The target is the Z-binding domain of human double-stranded RNA-specific adenosine deaminase, an RNA-editing enzyme. The site is a largely helical face of the domain, together with adjoining loops.

Target sequence: FLDMAEIKEKICDYLFNVSDSSALNLAKNIGLTKARDINAVLIDMERQGDVYRQGTTPPIWHLTD

Starting nanobody: EVQLVESGGGLVQPGGSLTLSCAASGSTFRILIQAWYRQAPGKKRELVAGIARDGNTRYMDSVKGRFTISRDNAKNSVYLQMNSLRAEDTAVYYCAALSLSRNRLAHYWGQGTLVTVSS

Modelled complex:
């Protein structure tokens, strides 16, 4: 299992390459088995200002410029 | 904690070349993404080029084929080779880094270096 730092690193790498993504696509592409595992990390990153989301169906996540 | 120092800006004629450099220093950190942004008068700051730790690069469309970003992980440095410069490339160029330390991400910015492309 990936720890928090590894998950954050993989989120940053993926969003850098594709620009934006749903949580489901992030989880799939970075090797997490459940979107729930990644949503907690994304929300933590959002609170720190590292990412932001647009839309609601589904929310699309971006790296903060 | 991390300091970014840019160099290499200046005045250059259209069609000319310029190399920007950015060195990162500070305490223990892991740089994930290094990038160059630019801001021209009256415009929003825009990403020019970025490079991930694995060497993957991304460029804005208007600079593809003219600019090359590279990084030296051993020196924590990033470079921007700018060729075939045009007047519209005139801007203040900023070095940026996204670092990771103890599960925390941090964004760092340099002070900027001016590039002027003019006859």
């Amino acid at each position: 299992f990936l720890d928090m730092a590894e998950i954050k690193e993989k989120i940053c790498d993926y969003l850098f390459n594709v620009s934006d993504s749903s949580a489901l696509n992030l989880a799939k592409n970075i090797g997490l088995t459940k979107a729930r595992d990644i949503n907690a990390v994304l929300i933590d990153m959002e609170r720190q200002g590292d990412v932001y989301r647009q839309g609601t169906t589904p929310p699309i996540w971006h790296l903060t410029d | 904690e991390v300091q970014l120092v840019e160099s290499g800006g200046g005045l250059v004629q259209p069609g000319g070349s310029l190399t920007l450099s950015c060195a990162a220093s500070g305490s223990t950190f892991r740089i994930l993404i290094q990038a160059w942004y630019r801001q021209a008068p009256g415009k929003k700051r825009e990403l020019v080029a970025g490079i991930a730790r694995d060497g993957n690069t991304r460029y804005m469309d208007s600079v593809k084929g003219r600019f090359t970003i590279s990084r030296d992980n051993a020196k924590n440095s990033v470079y921007l080779q700018m060729n075939s410069l045009r007047a519209e490339d005139t801007a203040v160029y900023y070095c940026a880094a996204l670092s990771l330390s103890r599960n925390r991400l941090a964004h760092y910015w340099g002070q900027g270096t001016l590039v002027t492309v003019s006859s």

All structures and effects described here are computed, not measured, and each outcome rests on how a model rates the predicted interface. Every step makes one or more swaps in the running best. Target residues are labelled as such, and all others belong to the nanobody, whose binding loops are CDR1, CDR2 and CDR3.

## Step 1: Ala52 and Asn103

Ala52→Ser changes a CDR2 residue lying against target Phe16, and Asn103→Val a CDR3 residue that contacts target Met4, Ala5 and Lys8. Predicted binding is essentially unchanged, so the starting design stays.

Ser52 still meets target Phe16. Val103 loses target Ala5 but keeps its other partners, while Arg53 replaces Arg30 in a salt bridge to target Glu9. Gains and losses may cancel.

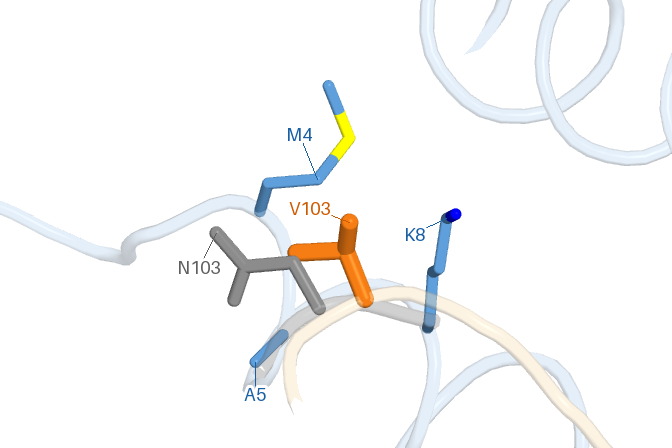
Asn103→Val beside target Met4, Ala5 and Lys8, with the old side chain gray, the new one orange and target residues blue. These views use one predicted model apiece and draw its polar contacts as dashes; a bond that most other predictions lack is treated as absent in the text.

## Step 2: Ala52 and Arg58

Ala52→Ser returns with Arg58→Lys in CDR2. Both old residues rest on target Phe16, and Arg58 hydrogen-bonds to target Ser19. The pair is computed to be slightly favorable and becomes the running best.

Those contacts persist, and Lys58 adds a hydrogen bond to the backbone of target Phe16. This may help, though neither swap is tested alone. Asp54 now sits near target Asp13.

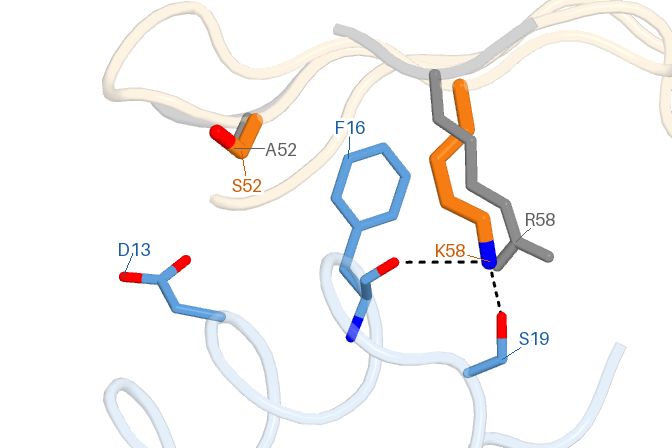
Arg58→Lys and Ala52→Ser with target Asp13, Phe16 and Ser19.

## Step 3: Asp54

Asp54→Ser replaces the CDR2 carboxylate facing target Asp13, which is also negative. The variant is a better predicted binder and is carried forward.

Ser54 and Ser52 both now hydrogen-bond to target Asp13. The likely benefit is that charge repulsion gives way to hydroxyl donors, which suit a carboxylate.

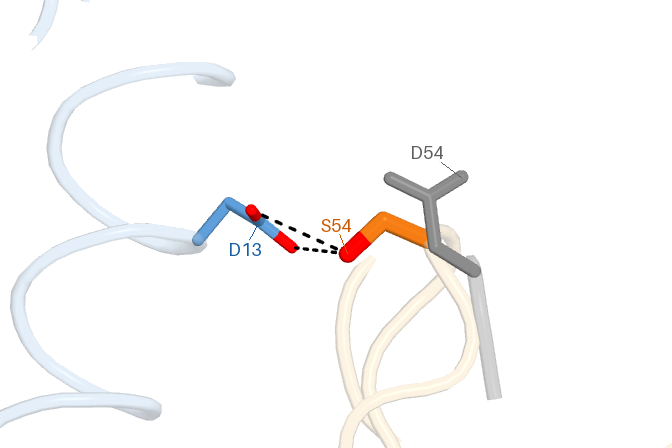
Asp54→Ser next to target Asp13.

## Step 4: Arg102 and Leu105

In CDR3, Arg102→Gly removes a side chain with no stable partner, and Leu105→Ile reshapes one nestled against target Cys12 and Asp50. The computed effect is neutral, and neither is kept.

Gly102 grazes target Ala5, while Ile105 trades target Cys12 for target Lys8. A hydrophobic residue of the same size seems acceptable at 105.

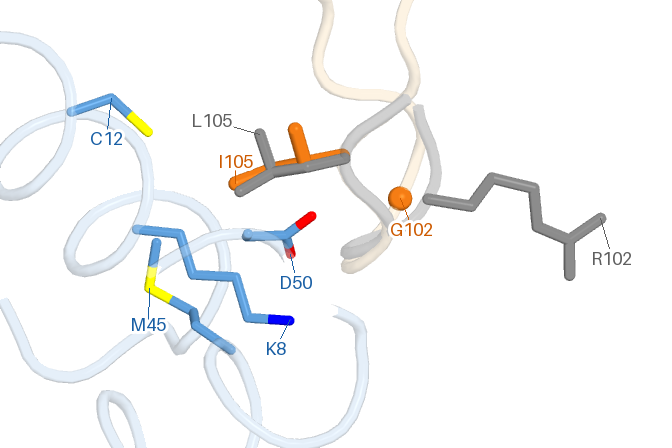
Leu105→Ile and Arg102→Gly with target Lys8, Cys12, Met45 and Asp50.

## Step 5: Arg53 and Asn56

Arg53→Tyr and Asn56→Ser alter CDR2, where Arg53 forms a salt bridge with target Glu9 and Asn56 leans on target Asn17. Together they are predicted to impair binding and are dropped.

Tyr53 only brushes target Asp13. Ser56 hydrogen-bonds to target Asn17, but Lys58 loses its bond to target Ser19. The missing salt bridge is a plausible cause, although the swaps cannot be separated.

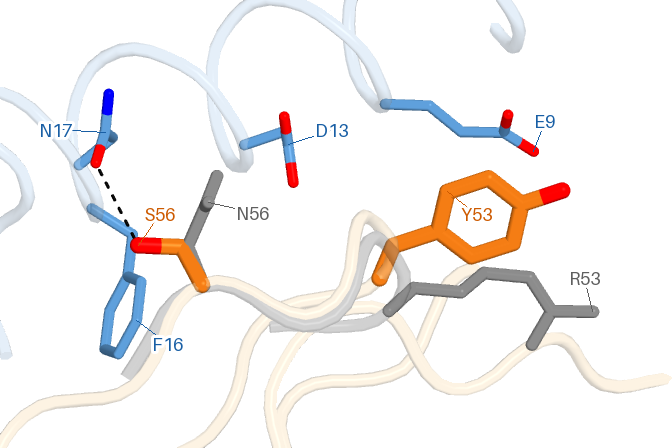
Asn56→Ser and Arg53→Tyr with target Glu9, Asp13, Phe16 and Asn17.

## Step 6: His107

His107→Arg lengthens a CDR3 residue that only just reaches target Thr64 and Asp65. This design is expected to be a stronger binder and becomes the running best.

Arg107 hydrogen-bonds to the backbone of target Thr64. Its long, flexible side chain probably delivers a donor where histidine cannot.

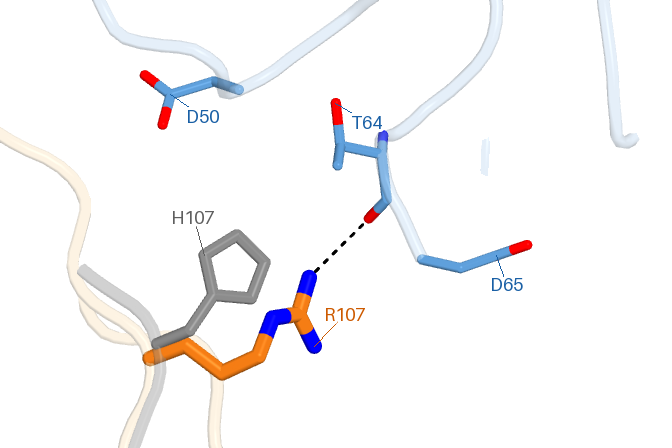
His107→Arg with target Asp50, Thr64 and Asp65.

## Step 7: Ile33 and Leu105

Ile33→Phe enlarges a CDR1 residue touching target Phe16, while Leu105→Lys adds charge to the position against target Cys12 and Asp50. The result is a poorer predicted binder and is set aside.

The nanobody docks differently, with Lys105 on target Phe16 and Phe33 lacking a consistent partner. Extra bulk, a charge in a hydrophobic contact, or both may disrupt the original fit.

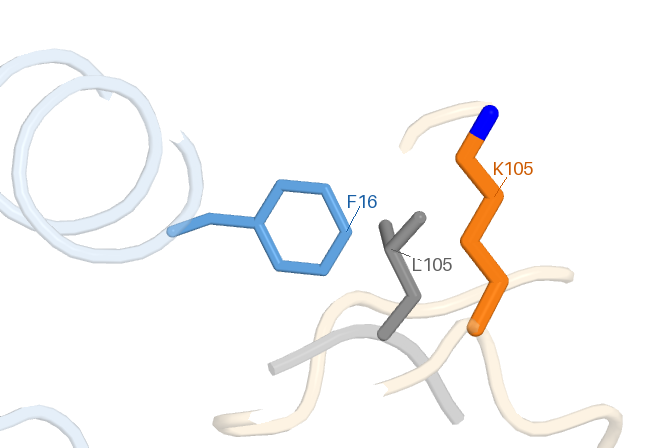
Leu105→Lys near target Phe16, with the old binder laid onto the new pose.

## Step 8: Gly50 and Asn56

Gly50→Leu and Asn56→Leu put leucines into CDR2, where Gly50 skims target Phe16 and Asn56 meets target Asn17. The combination is computed to be strongly unfavorable and is discarded.

The model finds no reliable placement for the nanobody, so contacts cannot explain the result. One possibility is that position 50 has no room for leucine.

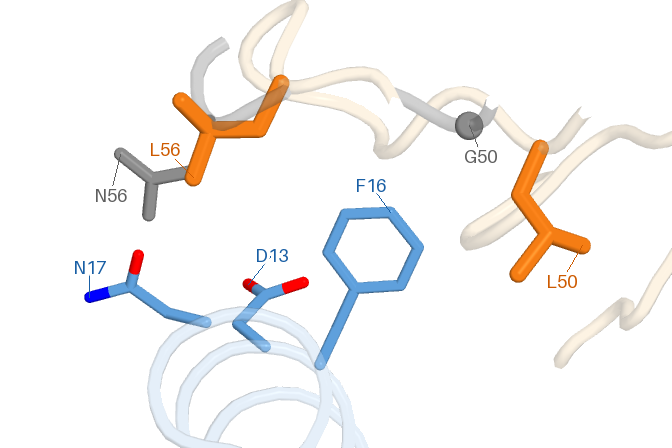
Asn56→Leu and Gly50→Leu with target Asp13, Phe16 and Asn17.

## Step 9: Leu105

Leu105→Trp places a large aromatic ring at the position contacting target Cys12 and Asp50. The swap is predicted to impair binding, so leucine stays.

Trp105 keeps those partners and also reaches target Lys8, Met45 and Leu63, but Arg30 loses its salt bridge to target Glu9. The ring may shift the neighboring interface, so broader local contact need not help overall.

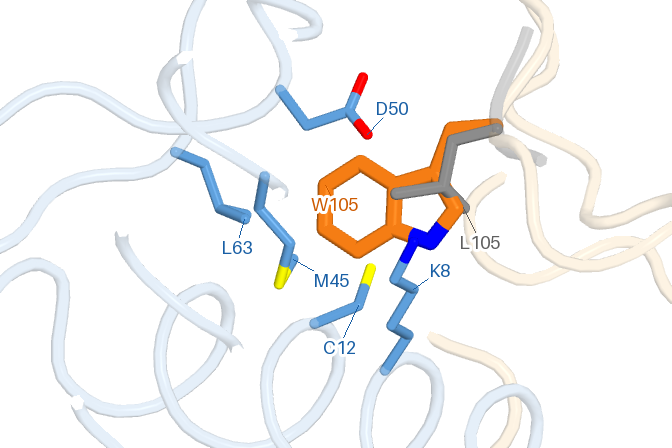
Leu105→Trp among target Lys8, Cys12, Met45, Asp50 and Leu63.

## Step 10: Arg30 and Asn103

Arg30→His changes CDR1's salt-bridge partner for target Glu9, and Asn103→Tyr enlarges the residue beside target Met4, Ala5 and Lys8. A weaker binder is expected, and the running best stands.

His30 makes no lasting contact. Tyr103 keeps its neighbors but loses the hydrogen bond to the backbone of target Ala5, and Lys58 loses its bond to target Ser19. Histidine, shorter and mostly uncharged, probably replaces arginine poorly, though either swap could contribute.

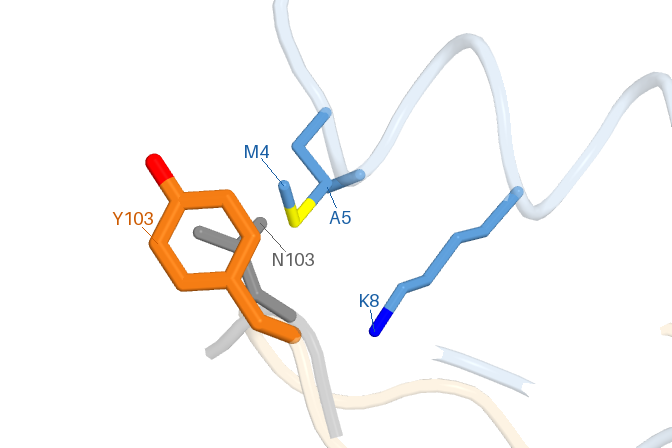
Asn103→Tyr beside target Met4, Ala5 and Lys8.

## Step 11: Asn103 and Arg104

Asn103→Thr revisits the contact with target Met4, Ala5 and Lys8, while Arg104→Thr replaces a CDR3 residue hydrogen-bonded to target Gln48. The pair is predicted to improve binding slightly and is adopted.

Thr103 still lies against target Met4 and Ala5 and bonds through its backbone to target Lys8. The hydrogen bonds to target Ala5 and Gln48 disappear, so the contacts do not explain the gain.

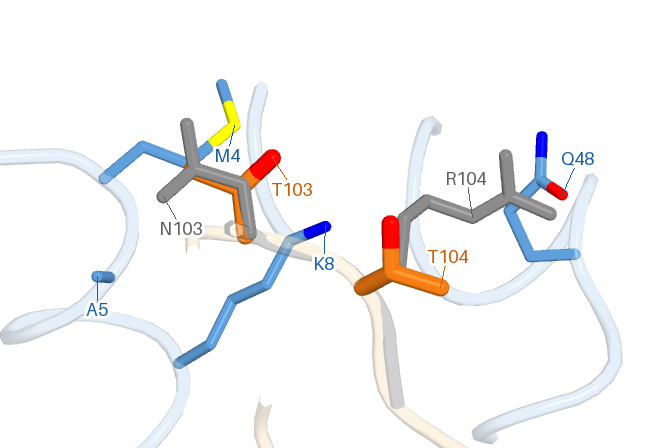
Asn103→Thr and Arg104→Thr with target Met4, Ala5, Lys8 and Gln48.

## Step 12: Arg102 and Arg107

Arg102→Gly removes an arginine that grazes target Ala5, and Arg107→Asn shortens the one bonded to the backbone of target Thor64. The change is computed to be unfavorable, and both arginines stay.

Gly102 keeps the faint contact, whereas Asn107 has no regular partner. Lost reach at 107 is the likelier cause.

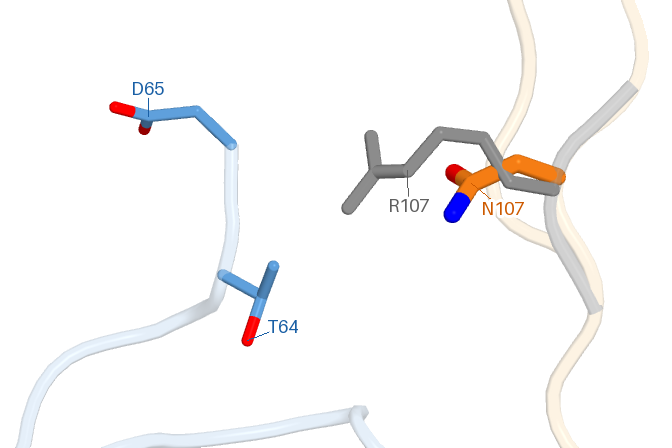
Arg107→Asn near target Thr64 and Asp65.

## Step 13: Ser101 and Arg102

Ser101→Arg and Arg102→Gly move an arginine one place along CDR3. Ser101 has no settled contact, and Arg102 only brushes target Ala5. Predicted binding stays about level, leaving the running best in place.

Arg101 finds no partner either, and Gly102 remains marginal. This stretch appears to contribute little to the interface.

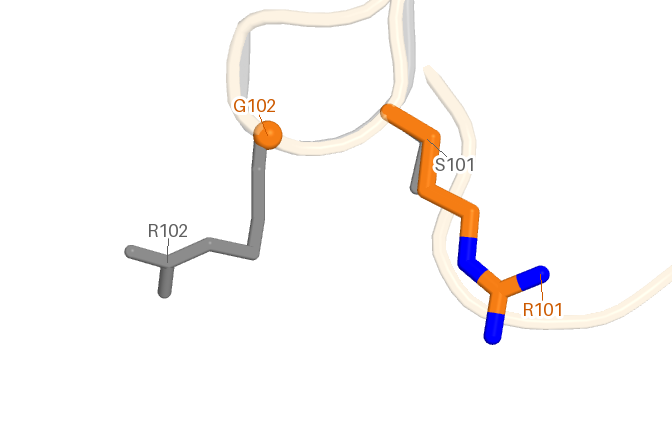
Arg102→Gly and Ser101→Arg, with no target residue close enough to draw.

## Step 14: Arg107

Arg107→Tyr puts an aromatic ring in place of the donor to target Thor64's backbone. The variant is a poorer predicted binder and is not kept.

Tyr107 makes only glancing contact with target Thr64 and Asp65, much as histidine does. A new salt bridge between Arg45 and target Asp65 apparently cannot make up for the lost hydrogen bond.

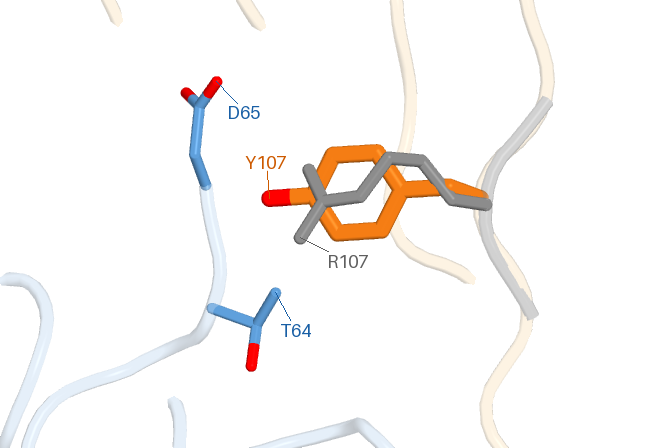
Arg107→Tyr near target Thr64 and Asp65.

## Step 15: Ser54 and Asn56

Ser54→Asn alters a hydrogen-bond donor to target Asp13, and Asn56→Thr a residue now resting on target Phe16 and Asn17. The design is expected to be a weaker binder and is dropped.

Thr56 preserves its contacts, but neither Asn54 nor Ser52 bonds to target Asp13, and Leu98 leaves target Cys12. Asparagine can donate hydrogen bonds too, so serine's size and geometry may be what matter.

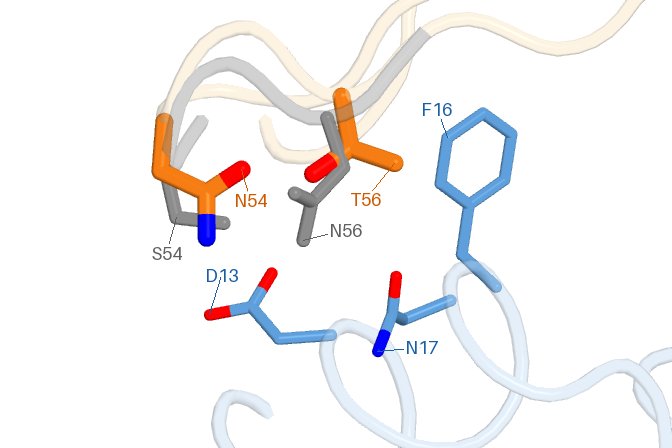
Asn56→Thr and Ser54→Asn with target Asp13, Phe16 and Asn17.

## Step 16: Arg102

Arg102→Gly now comes alone, at the fringe of target Ala5. It is computed to make little difference and is not adopted.

Gly102 retains the same light touch, suggesting that this side chain is dispensable. That points to Arg107→Asn as the source of the loss in step 12.

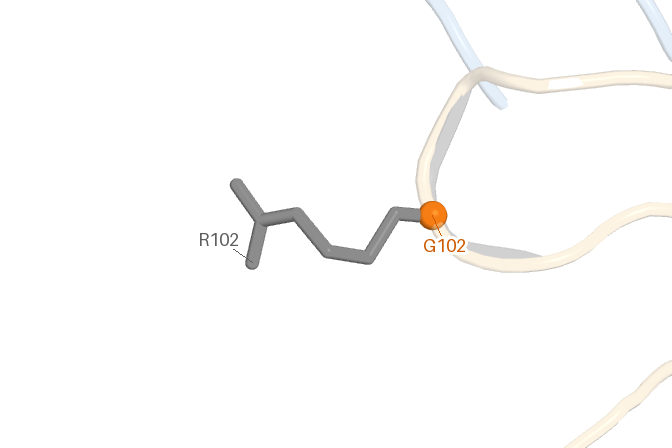
Arg102→Gly, with no target residue near enough to be shown.

## Step 17: Asn56

Asn56→Gly removes the side chain lying against target Phe16 and Asn17. The variant is a comparable predicted binder, so the running best is unchanged.

Gly56 hardly reaches either residue, but Lys58 now meets target Asn17, and the backbone of Ser54 bonds to target Asp13. These neighbors may compensate.

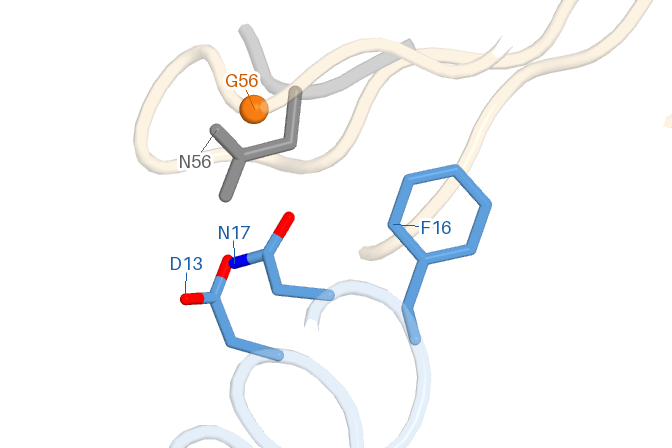
Asn56→Gly with target Asp13, Phe16 and Asn17.

## What this target wants

The overall best design comes from step 11 and carries Ala52→Ser, Asp54→Ser, Arg58→Lys, Asn103→Thr, Arg104→Thr and His107→Arg. It is a far better predicted binder than the start, with moderate confidence in its modelled interface.

Final nanobody: EVQLVESGGGLVQPGGSLTLSCAASGSTFRILIQAWYRQAPGKKRELVAGISRSGNTKYMDSVKGRFTISRDNAKNSVYLQMNSLRAEDTAVYYCAALSLSRTTLARYWGQGTLVTVSS

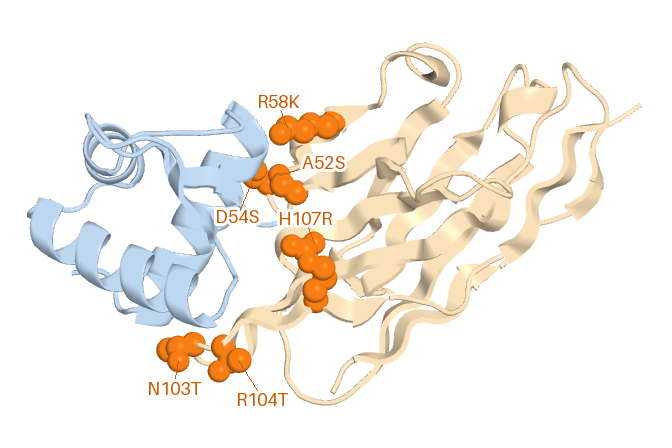
The whole final complex, with the target pale blue, the binder pale orange and side chains that differ from the start as orange spheres.

The predictions favor a hydrophobic center of medium-sized aliphatic side chains: Leu32, Leu98 and Leu105 around target Cys12, and Ile33 on target Phe16. Nearby, Leu100 and Thr103 cover target Ala5.

Around that center, they favor well-matched polar groups. The clearest cases are a small hydroxyl donor at 54 for target Asp13, supported by Ser52, and a long arginine at 107 for the backbone of target Thor64. Arg30 and Arg53 supply positive charge for target Glu9, while Lys58 bonds to target Phe16 and Ser19. Positions 101 and 102 seem permissive, and 56 tolerates glycine.

The predictions disfavor a negative charge facing target Asp13, tryptophan at 105, and histidine, asparagine or tyrosine at 107. Paired swaps suggest, less firmly, avoiding extra bulk at 33 and 50, a charge at 105, and the loss of either arginine facing target Glu9.